# Editing a minibinder against an IS200-like transposase domain

The starting design is a 69-residue minibinder that rests its first helix and fourth strand against a transposase IS200-like domain-containing protein from Weeksellaceae.

Target sequence: MQIREQHLEESRFYHIYNRGINGQPIFLNDNHYKFFLKKTEKYLLSYFDIYAYCLMRNHFHFLLRTKELDPDIFPKSNGKTQGLHSAHHVYSKQLGKLISSYTQAFNKVEKRHGPLLESP

Starting binder sequence: DELERAALDFMREAAPDMGMDDIDFDEPEERRDGSRRIITYTNAAGTKALVAVWDEETETLEVRPEDLN

The two are predicted to dock like this:
Amino acid sequence: MQIREQHLEESRFYHIYNRGINGQPIFLNDNHYKFFLKKTEKYLLSYFDIYAYCLMRNHFHFLLRTKELDPDIFPKSNGKTQGLHSAHHVYSKQLGKLISSYTQAFNKVEKRHGPLLESP
Amino acid sequence: DELERAALDFMREAAPDMGMDDIDFDEPEERRDGSRRIITYTNAAGTKALVAVWDEETETLEVRPEDLN
């Protein structure tokens, strides 16, 4: 996962992008785009606002803004979420879930194995 | 404003990956289609365009490259 800034904080804009390993296509047909967008909704919309997107055959770009984390769920120390619940970790985990979930769906329908997108 | 700047930066940074590294961002053409604003940026040669569609209902910008040949 390519992030313009390497550290994810609450209520900030980020340009998130990734591409297929060795430039390989990651969307071969309309159903793949639909899979990706449904998983984006499932894993990202509770944690991010999505303001812009570009879905290309071998890569994607998002303009996201991180939402504030609920302090009742993600307790803070000195005004910041700490440890395994750090803001960066929480947002990064959701981005990873999107990539992993889409890769599994792609691999299943295309009868392939292994990673599809470049490492985070 | 902050969102407008972020959207323009997004398009400038994403354009090379879309084969659109020669787009002129200083002269957009805008039109409206119902609840959507369609903003088109072209290269000097008139052979390529970056089309940004702002949907007022979802408040989301979809960006796509287009060949004009």
């Amino acid at each position: 996962m390519q992030i313009r800034e390497q550290h994810l904080e609450e209520s900030r804009f980020y340009h998130i992008y990734n591409r297929g390993i060795n430039g390989q296509p990651i969307f071969l047909n309309d159903n793949h785009y639909k899979f990706f967008l449904k998983k984006t909704e499932k894993y990202l919309l509770s944690y991010f606002d999505i303001y812009a997107y570009c879905l290309m055959r071998n890569h994607f770009h998002f303009l996201l803004r991180t939402k504030e984390l609920d302090p009742d769920i993600f307790p803070k120390s000195n005004g910041k979420t700490q440890g395994l619940h750090s803001a960066h970790h929480v947002y990064s985990k959701q981005l990873g879930k999107l990539i992993s979930s889409y890769t599994q769906a792609f691999n299943k329908v295309e009868k392939r194995h292994g990673p599809l997108l470049e490492s985070p | 404003d902050e969102l407008e700047r972020a959207a323009l930066d997004f398009m400038r940074e994403a354009a090379p990956d879309m084969g659109m590294d020669d787009i002129d961002f200083d002269e957009p053409e805008e039109r409206r289609d119902g609840s959507r604003r369609i903003i088109t940026y072209t290269n000097a040669a008139g052979t390529k365009a970056l089309v940004a569609v702002w949907d007022e209902e979802t408040e989301t910008l979809e960006v796509r490259p287009e060949d004009l040949n």

The binder's helix 1 lies across target strands bearing Phe13, His15, His61 and Leu63, while its strand 4 forms backbone hydrogen bonds with target Tyr51 and Tyr53. All structures and binding outcomes here are computed rather than measured. Each variant carries one edit to the binder and is compared with the parent, the best design up to that point.

## E2Q

Problem: What happens when E2Q removes a charge near the start of helix 1?

Solution: Predicted binding is weaker, so the parent stays. Binder Glu2 rests against target Phe13, whereas glutamine finds no consistent contact. Binder Glu62 also loses its hydrogen bond to target Tyr53. The two side chains are similar in size, which suggests that the charge helps position this end of the helix.

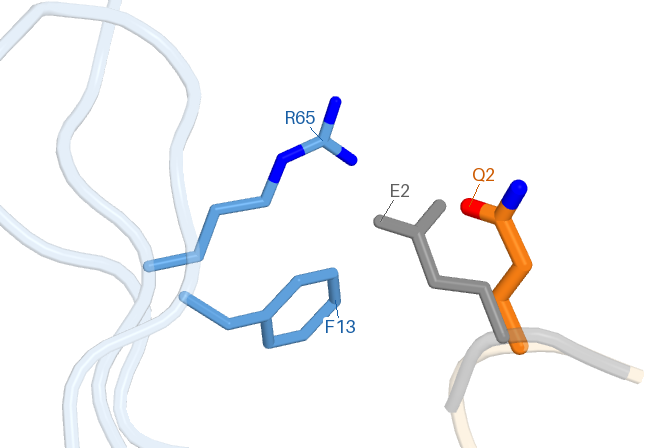
E2Q near target Phe13 and Arg65, with the old side chain gray, the new one orange and target residues blue. Here and below, any dashes link polar atoms that lie close in one sampled model; some don't hold up in repeat predictions, and the text doesn't count them.

## F10S

Problem: How does F10S, a small polar replacement in helix 1, fare?

Solution: The calculation strongly disfavors it, and the edit is dropped. Binder Phe10 nestles among target His15, Ala52, Tyr53, His61, Phe62 and Leu63. With serine, the binder cannot be placed reliably, probably because so short a side chain leaves this largely nonpolar pocket empty.

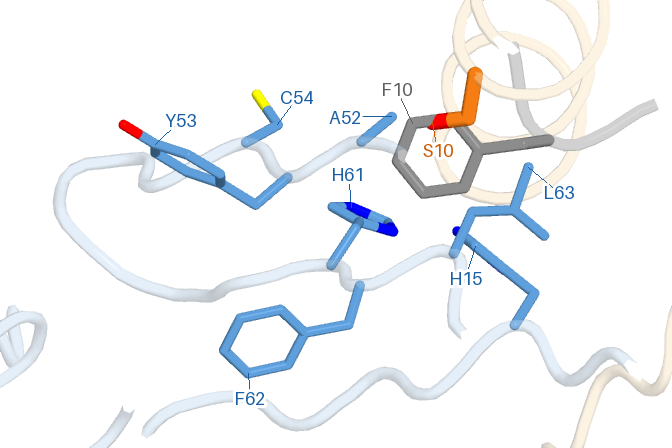
F10S with target His15, Ala52, Tyr53, Cys54, His61, Phe62 and Leu63.

## L3Y

Problem: What does L3Y do by adding an aromatic ring early in helix 1?

Solution: The predicted effect is negative, so leucine stays. Binder Leu3 touches target Phe13 and Tyr51, but tyrosine keeps only Tyr51. A new hydrogen bond from binder Thr60 to the backbone of target Ile50 does not compensate. The rigid ring may fit this spot less well.

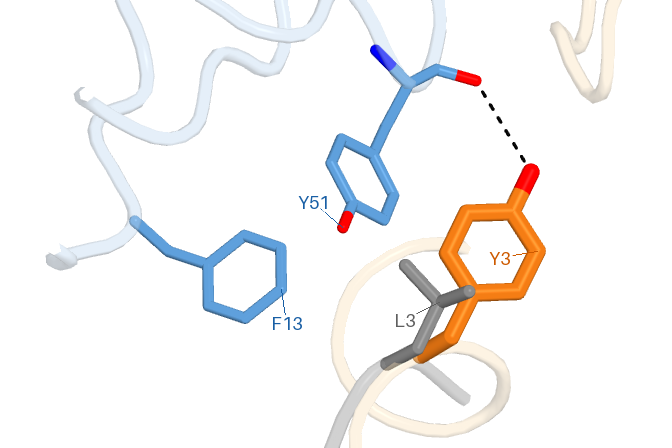
L3Y beside target Phe13 and Tyr51.

## E13V

Problem: What follows when E13V makes a helix 1 position nonpolar?

Solution: Predicted binding weakens, and the parent is retained. Binder Glu13 lies against target Arg4, forms a salt bridge with it and hydrogen-bonds to target His15. Valine can make neither polar interaction, which may explain why the variant's placement is uncertain.

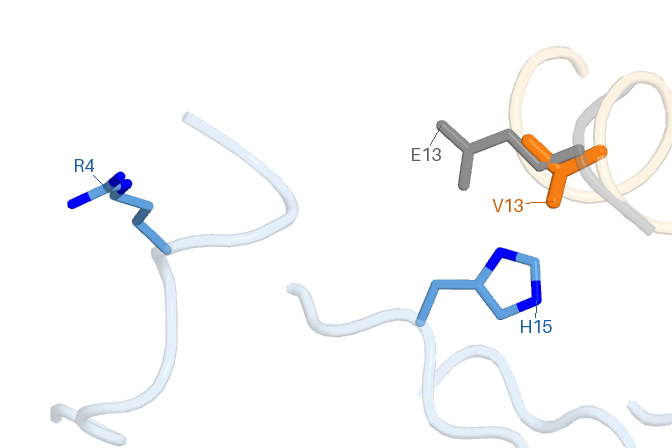
E13V beside target Arg4 and His15.

## L61F

Problem: How does L61F, an aromatic replacement in strand 4, compare?

Solution: It is favored by the calculation and becomes the parent. Like leucine, binder Phe61 touches target Ala52 and forms backbone hydrogen bonds with target Tyr51 and Tyr53. What changes is its neighbor, binder Thr60, which now meets target Ile50 and Tyr51. The ring may help indirectly by adjusting how the strand sits.

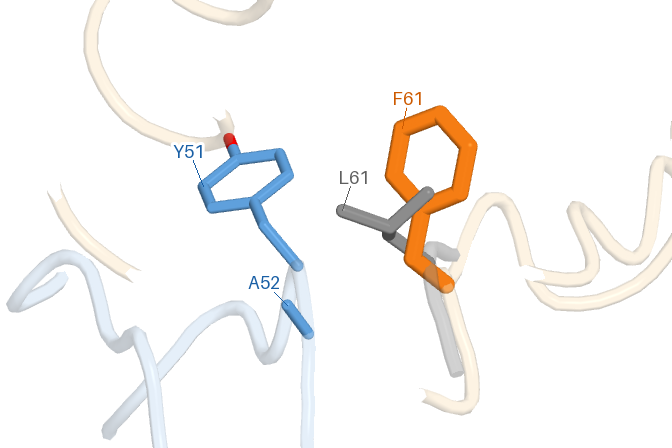
L61F beside target Tyr51 and Ala52.

## A7L

Problem: What comes of enlarging a helix 1 side chain with A7L?

Solution: Predicted binding is stronger, and the edit joins L61F in the parent. Binder Ala7 only grazes target Leu63, while leucine settles against it. The longer side chain probably fills a gap and shields nonpolar surface from water.

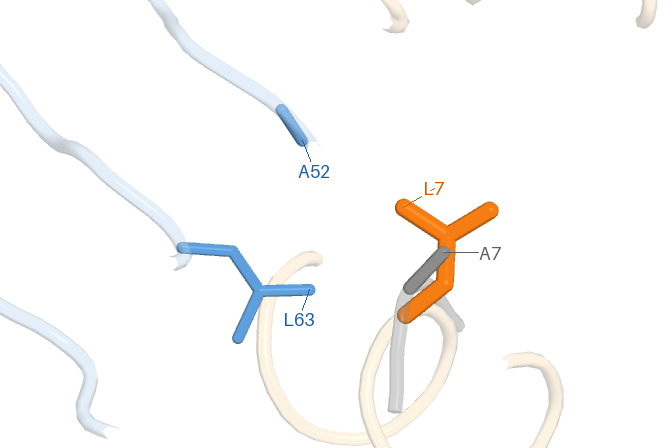
A7L near target Ala52 and Leu63.

## F10I

Problem: How does the binder respond to F10I, which keeps this helix position hydrophobic?

Solution: The predicted effect is strongly negative, and the parent stands. Binder Phe10 contacts target His15, Ala52, His61, Phe62 and Leu63, but the isoleucine variant has no dependable placement. Hydrophobicity alone seems insufficient, as a shorter, branched side chain lacks the ring's reach and flat shape.

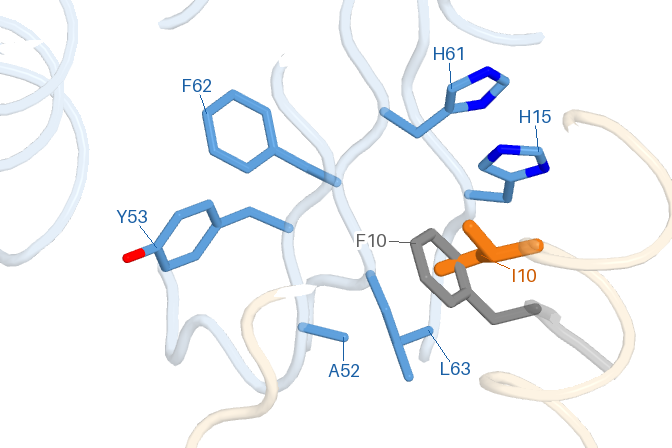
F10I with target His15, Ala52, Tyr53, His61, Phe62 and Leu63.

## A14K

Problem: What happens when A14K puts a long, charged side chain on helix 1?

Solution: Predicted binding is much weaker, so alanine remains. Binder Ala14 sits against target His61, and with lysine the model finds no convincing arrangement of the complex. A spot close enough for a methyl group to touch probably has little room for lysine or its charge.

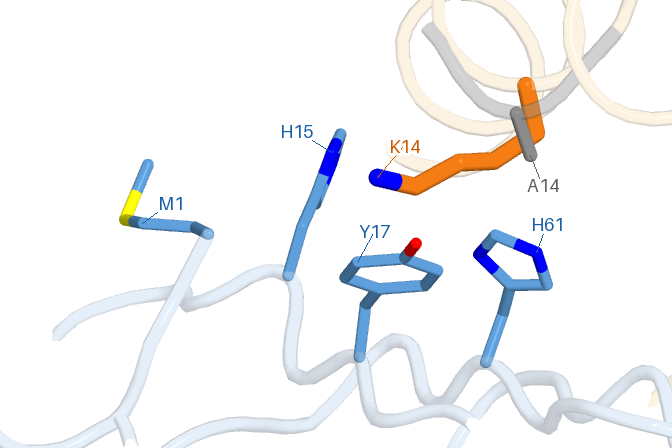
A14K near target Met1, His15, Tyr17 and His61.

## F10M

Problem: What is the effect of F10M, which trades the helix 1 ring for a flexible chain?

Solution: The calculation disfavors it, and phenylalanine stays. Methionine retains target His15, Ala52, His61 and Leu63 but misses Phe62. Binder Leu7 also loses target Leu63, and binder Asp17 loses its hydrogen bond to target His61. The penalty is milder than with serine or isoleucine, suggesting that methionine fills the pocket in part.

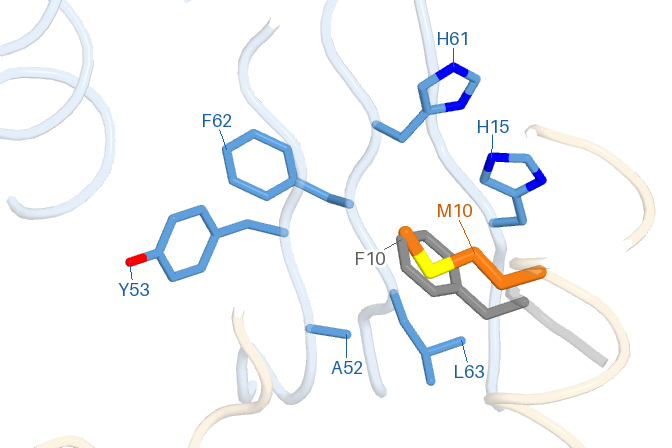
F10M with target His15, Ala52, Tyr53, His61, Phe62 and Leu63.

## D17V

Problem: How does D17V, which removes an acid late in helix 1, fare?

Solution: The predicted effect is neutral, so the parent is kept. In this parent, binder Asp17 forms a salt bridge with target Arg19, touches target His59 and His61, and hydrogen-bonds to His61. Valine instead leans on target Tyr17 and His61. Nonpolar contact may offset the lost polar bonds, which often contribute little when exposed to water.

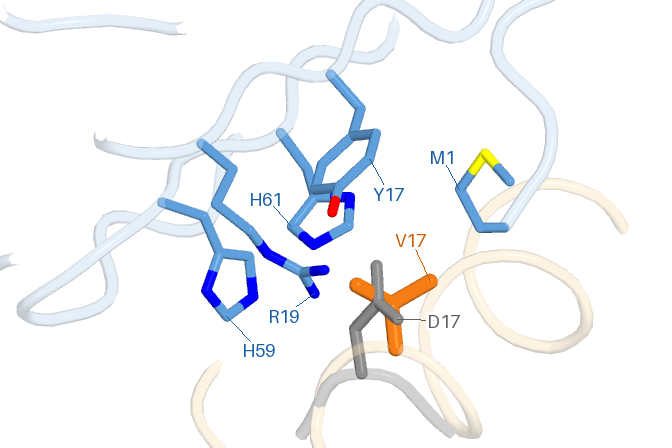
D17V near target Met1, Tyr17, Arg19, His59 and His61.

## P65W

Problem: What does P65W do to predicted binding by placing a large ring in strand 4?

Solution: The predicted effect is large and negative, and the edit is discarded. Proline and tryptophan both touch target Met56, while the parent's distant salt bridge between binder Glu2 and target Arg65 disappears. The local contacts do not explain the result, though added bulk or lost backbone rigidity could shift the binder.

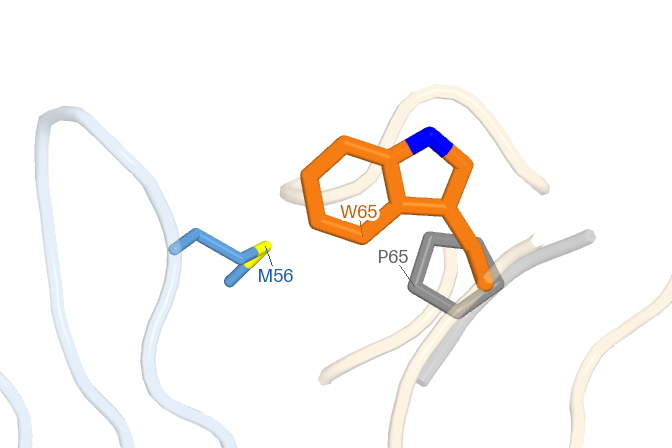
P65W beside target Met56.

## L3M

Problem: What changes when L3M gives helix 1 an unbranched side chain?

Solution: Predicted binding is about the same, and the parent keeps leucine. Methionine holds target Tyr51 but loses target Phe13, and binder Leu7 slips off target Leu63. Tyrosine here also lost Phe13, so that loss alone is unlikely to explain its penalty. A flexible side chain may simply be easier to accommodate.

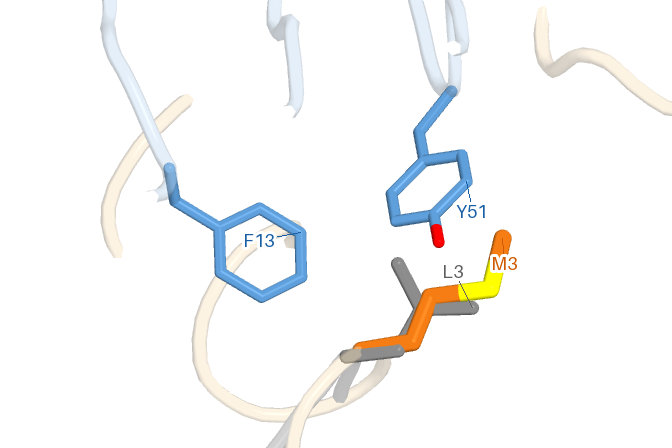
L3M beside target Phe13 and Tyr51.

## F61M

Problem: How does F61M, a second replacement at this strand 4 position, compare?

Solution: The predicted effect is positive, making this variant the parent. Binder Met61 keeps the contact with target Ala52 and the backbone bonds to target Tyr51 and Tyr53. Binder Leu7 now reaches Tyr51, and binder Thr60 trades its packing against target Ile50 for a hydrogen bond to that residue's backbone. As with L61F, the benefit appears to come through neighboring residues.

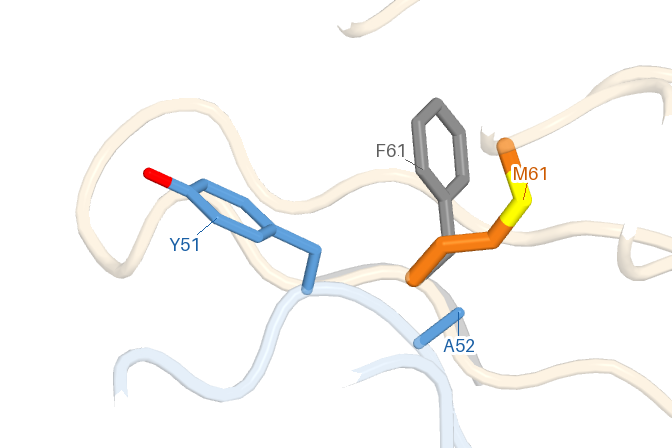
F61M beside target Tyr51 and Ala52.

## L7A

Problem: What happens when L7A restores the original helix 1 residue alongside Met61?

Solution: Predicted binding is far weaker, so leucine stays. Binder Leu7 spans target Tyr51 and Leu63, whereas alanine merely brushes Leu63. The salt bridge from binder Glu2 to target Arg65 is lost too. This reversal supports the inference that filling the space at position 7 steadies the helix on the target.

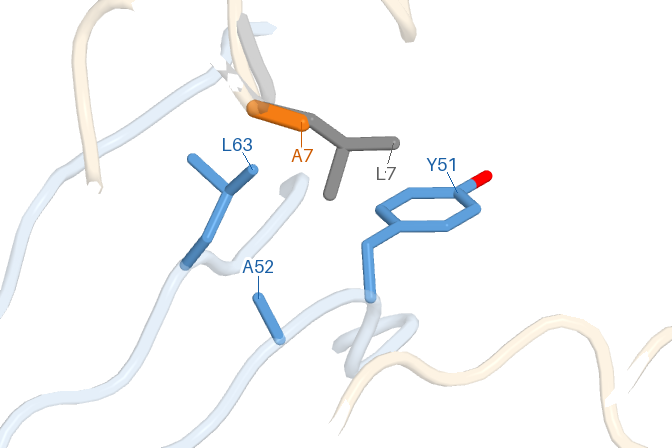
L7A near target Tyr51, Ala52 and Leu63.

## M18K

Problem: What results when M18K introduces a charge late in helix 1?

Solution: The variant is heavily disfavored by the calculation and is set aside. Binder Met18 lies against target Cys54 and Met56, but lysine keeps only Met56. The two side chains have similar reach, so the likely cost is placing a charge against a nonpolar patch.

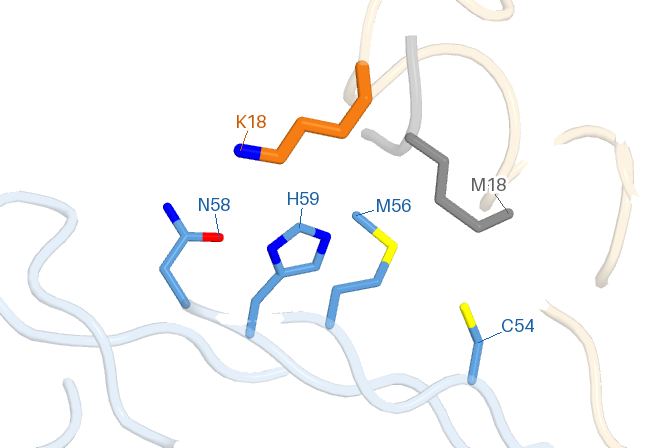
M18K near target Cys54, Met56, Asn58 and His59.

## L3Y with Leu7 and Met61

Problem: How does L3Y in helix 1 fare in the current parent?

Solution: Predicted binding is much weaker, and the parent is unchanged. Tyrosine again keeps target Tyr51 and loses target Phe13, while binder Thr60 gains contact with target Ile50. The contacts do not explain the larger penalty, though neighboring binder Leu7 may leave less room for the ring.

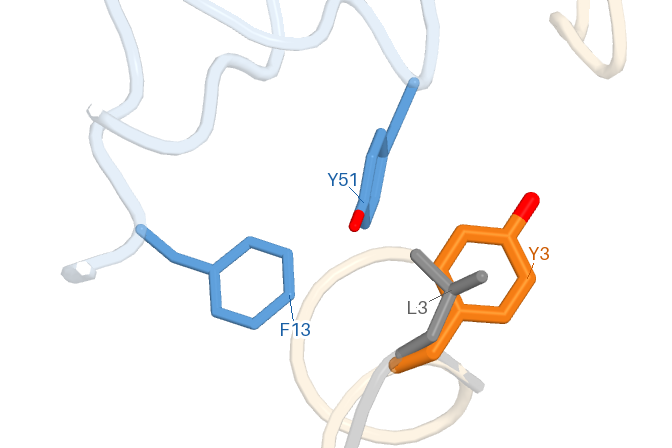
L3Y beside target Phe13 and Tyr51.

## The resulting design

The best design overall carries A7L and L61M, the latter reached through phenylalanine. Its predicted binding is far stronger than that of the starting design, and its interface is modelled with confidence.

Final binder sequence: DELERALLDFMREAAPDMGMDDIDFDEPEERRDGSRRIITYTNAAGTKALVAVWDEETETMEVRPEDLN

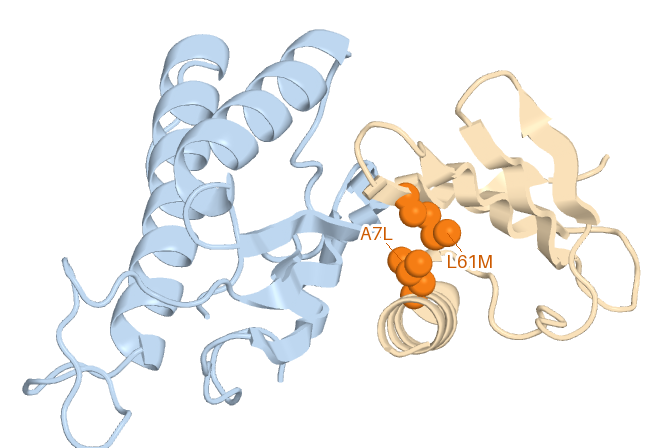
The final complex, with the target pale blue, the binder pale orange and side chains that differ from the start as orange spheres.

## What this target wants

The predictions favor a helix with a closely fitted nonpolar face. At binder position 10, they prefer phenylalanine in the pocket around target His15, Ala52, His61, Phe62 and Leu63. They also favor leucine at 7 against target Tyr51 and Leu63, leucine or methionine at 3, a small alanine at 14 against target His61, and methionine at 18 over target Cys54 and Met56.

Alongside the helix, the modelled binder pairs its strand 4 backbone with target Tyr51 and Tyr53. Methionine is the most favored residue tried at binder position 61, and proline is preferred to tryptophan at 65. Glutamate is favored at binder positions 2 and 13, where the final model shows a salt bridge to target Arg65 and a hydrogen bond to target His15, respectively. Binder position 17 accepts aspartate or valine.

The calculations argue against losing the binder's ring at 10, shrinking 7, putting lysine at 14 or 18, removing the acid at 2 or 13, and adding tyrosine at 3 or tryptophan at 65.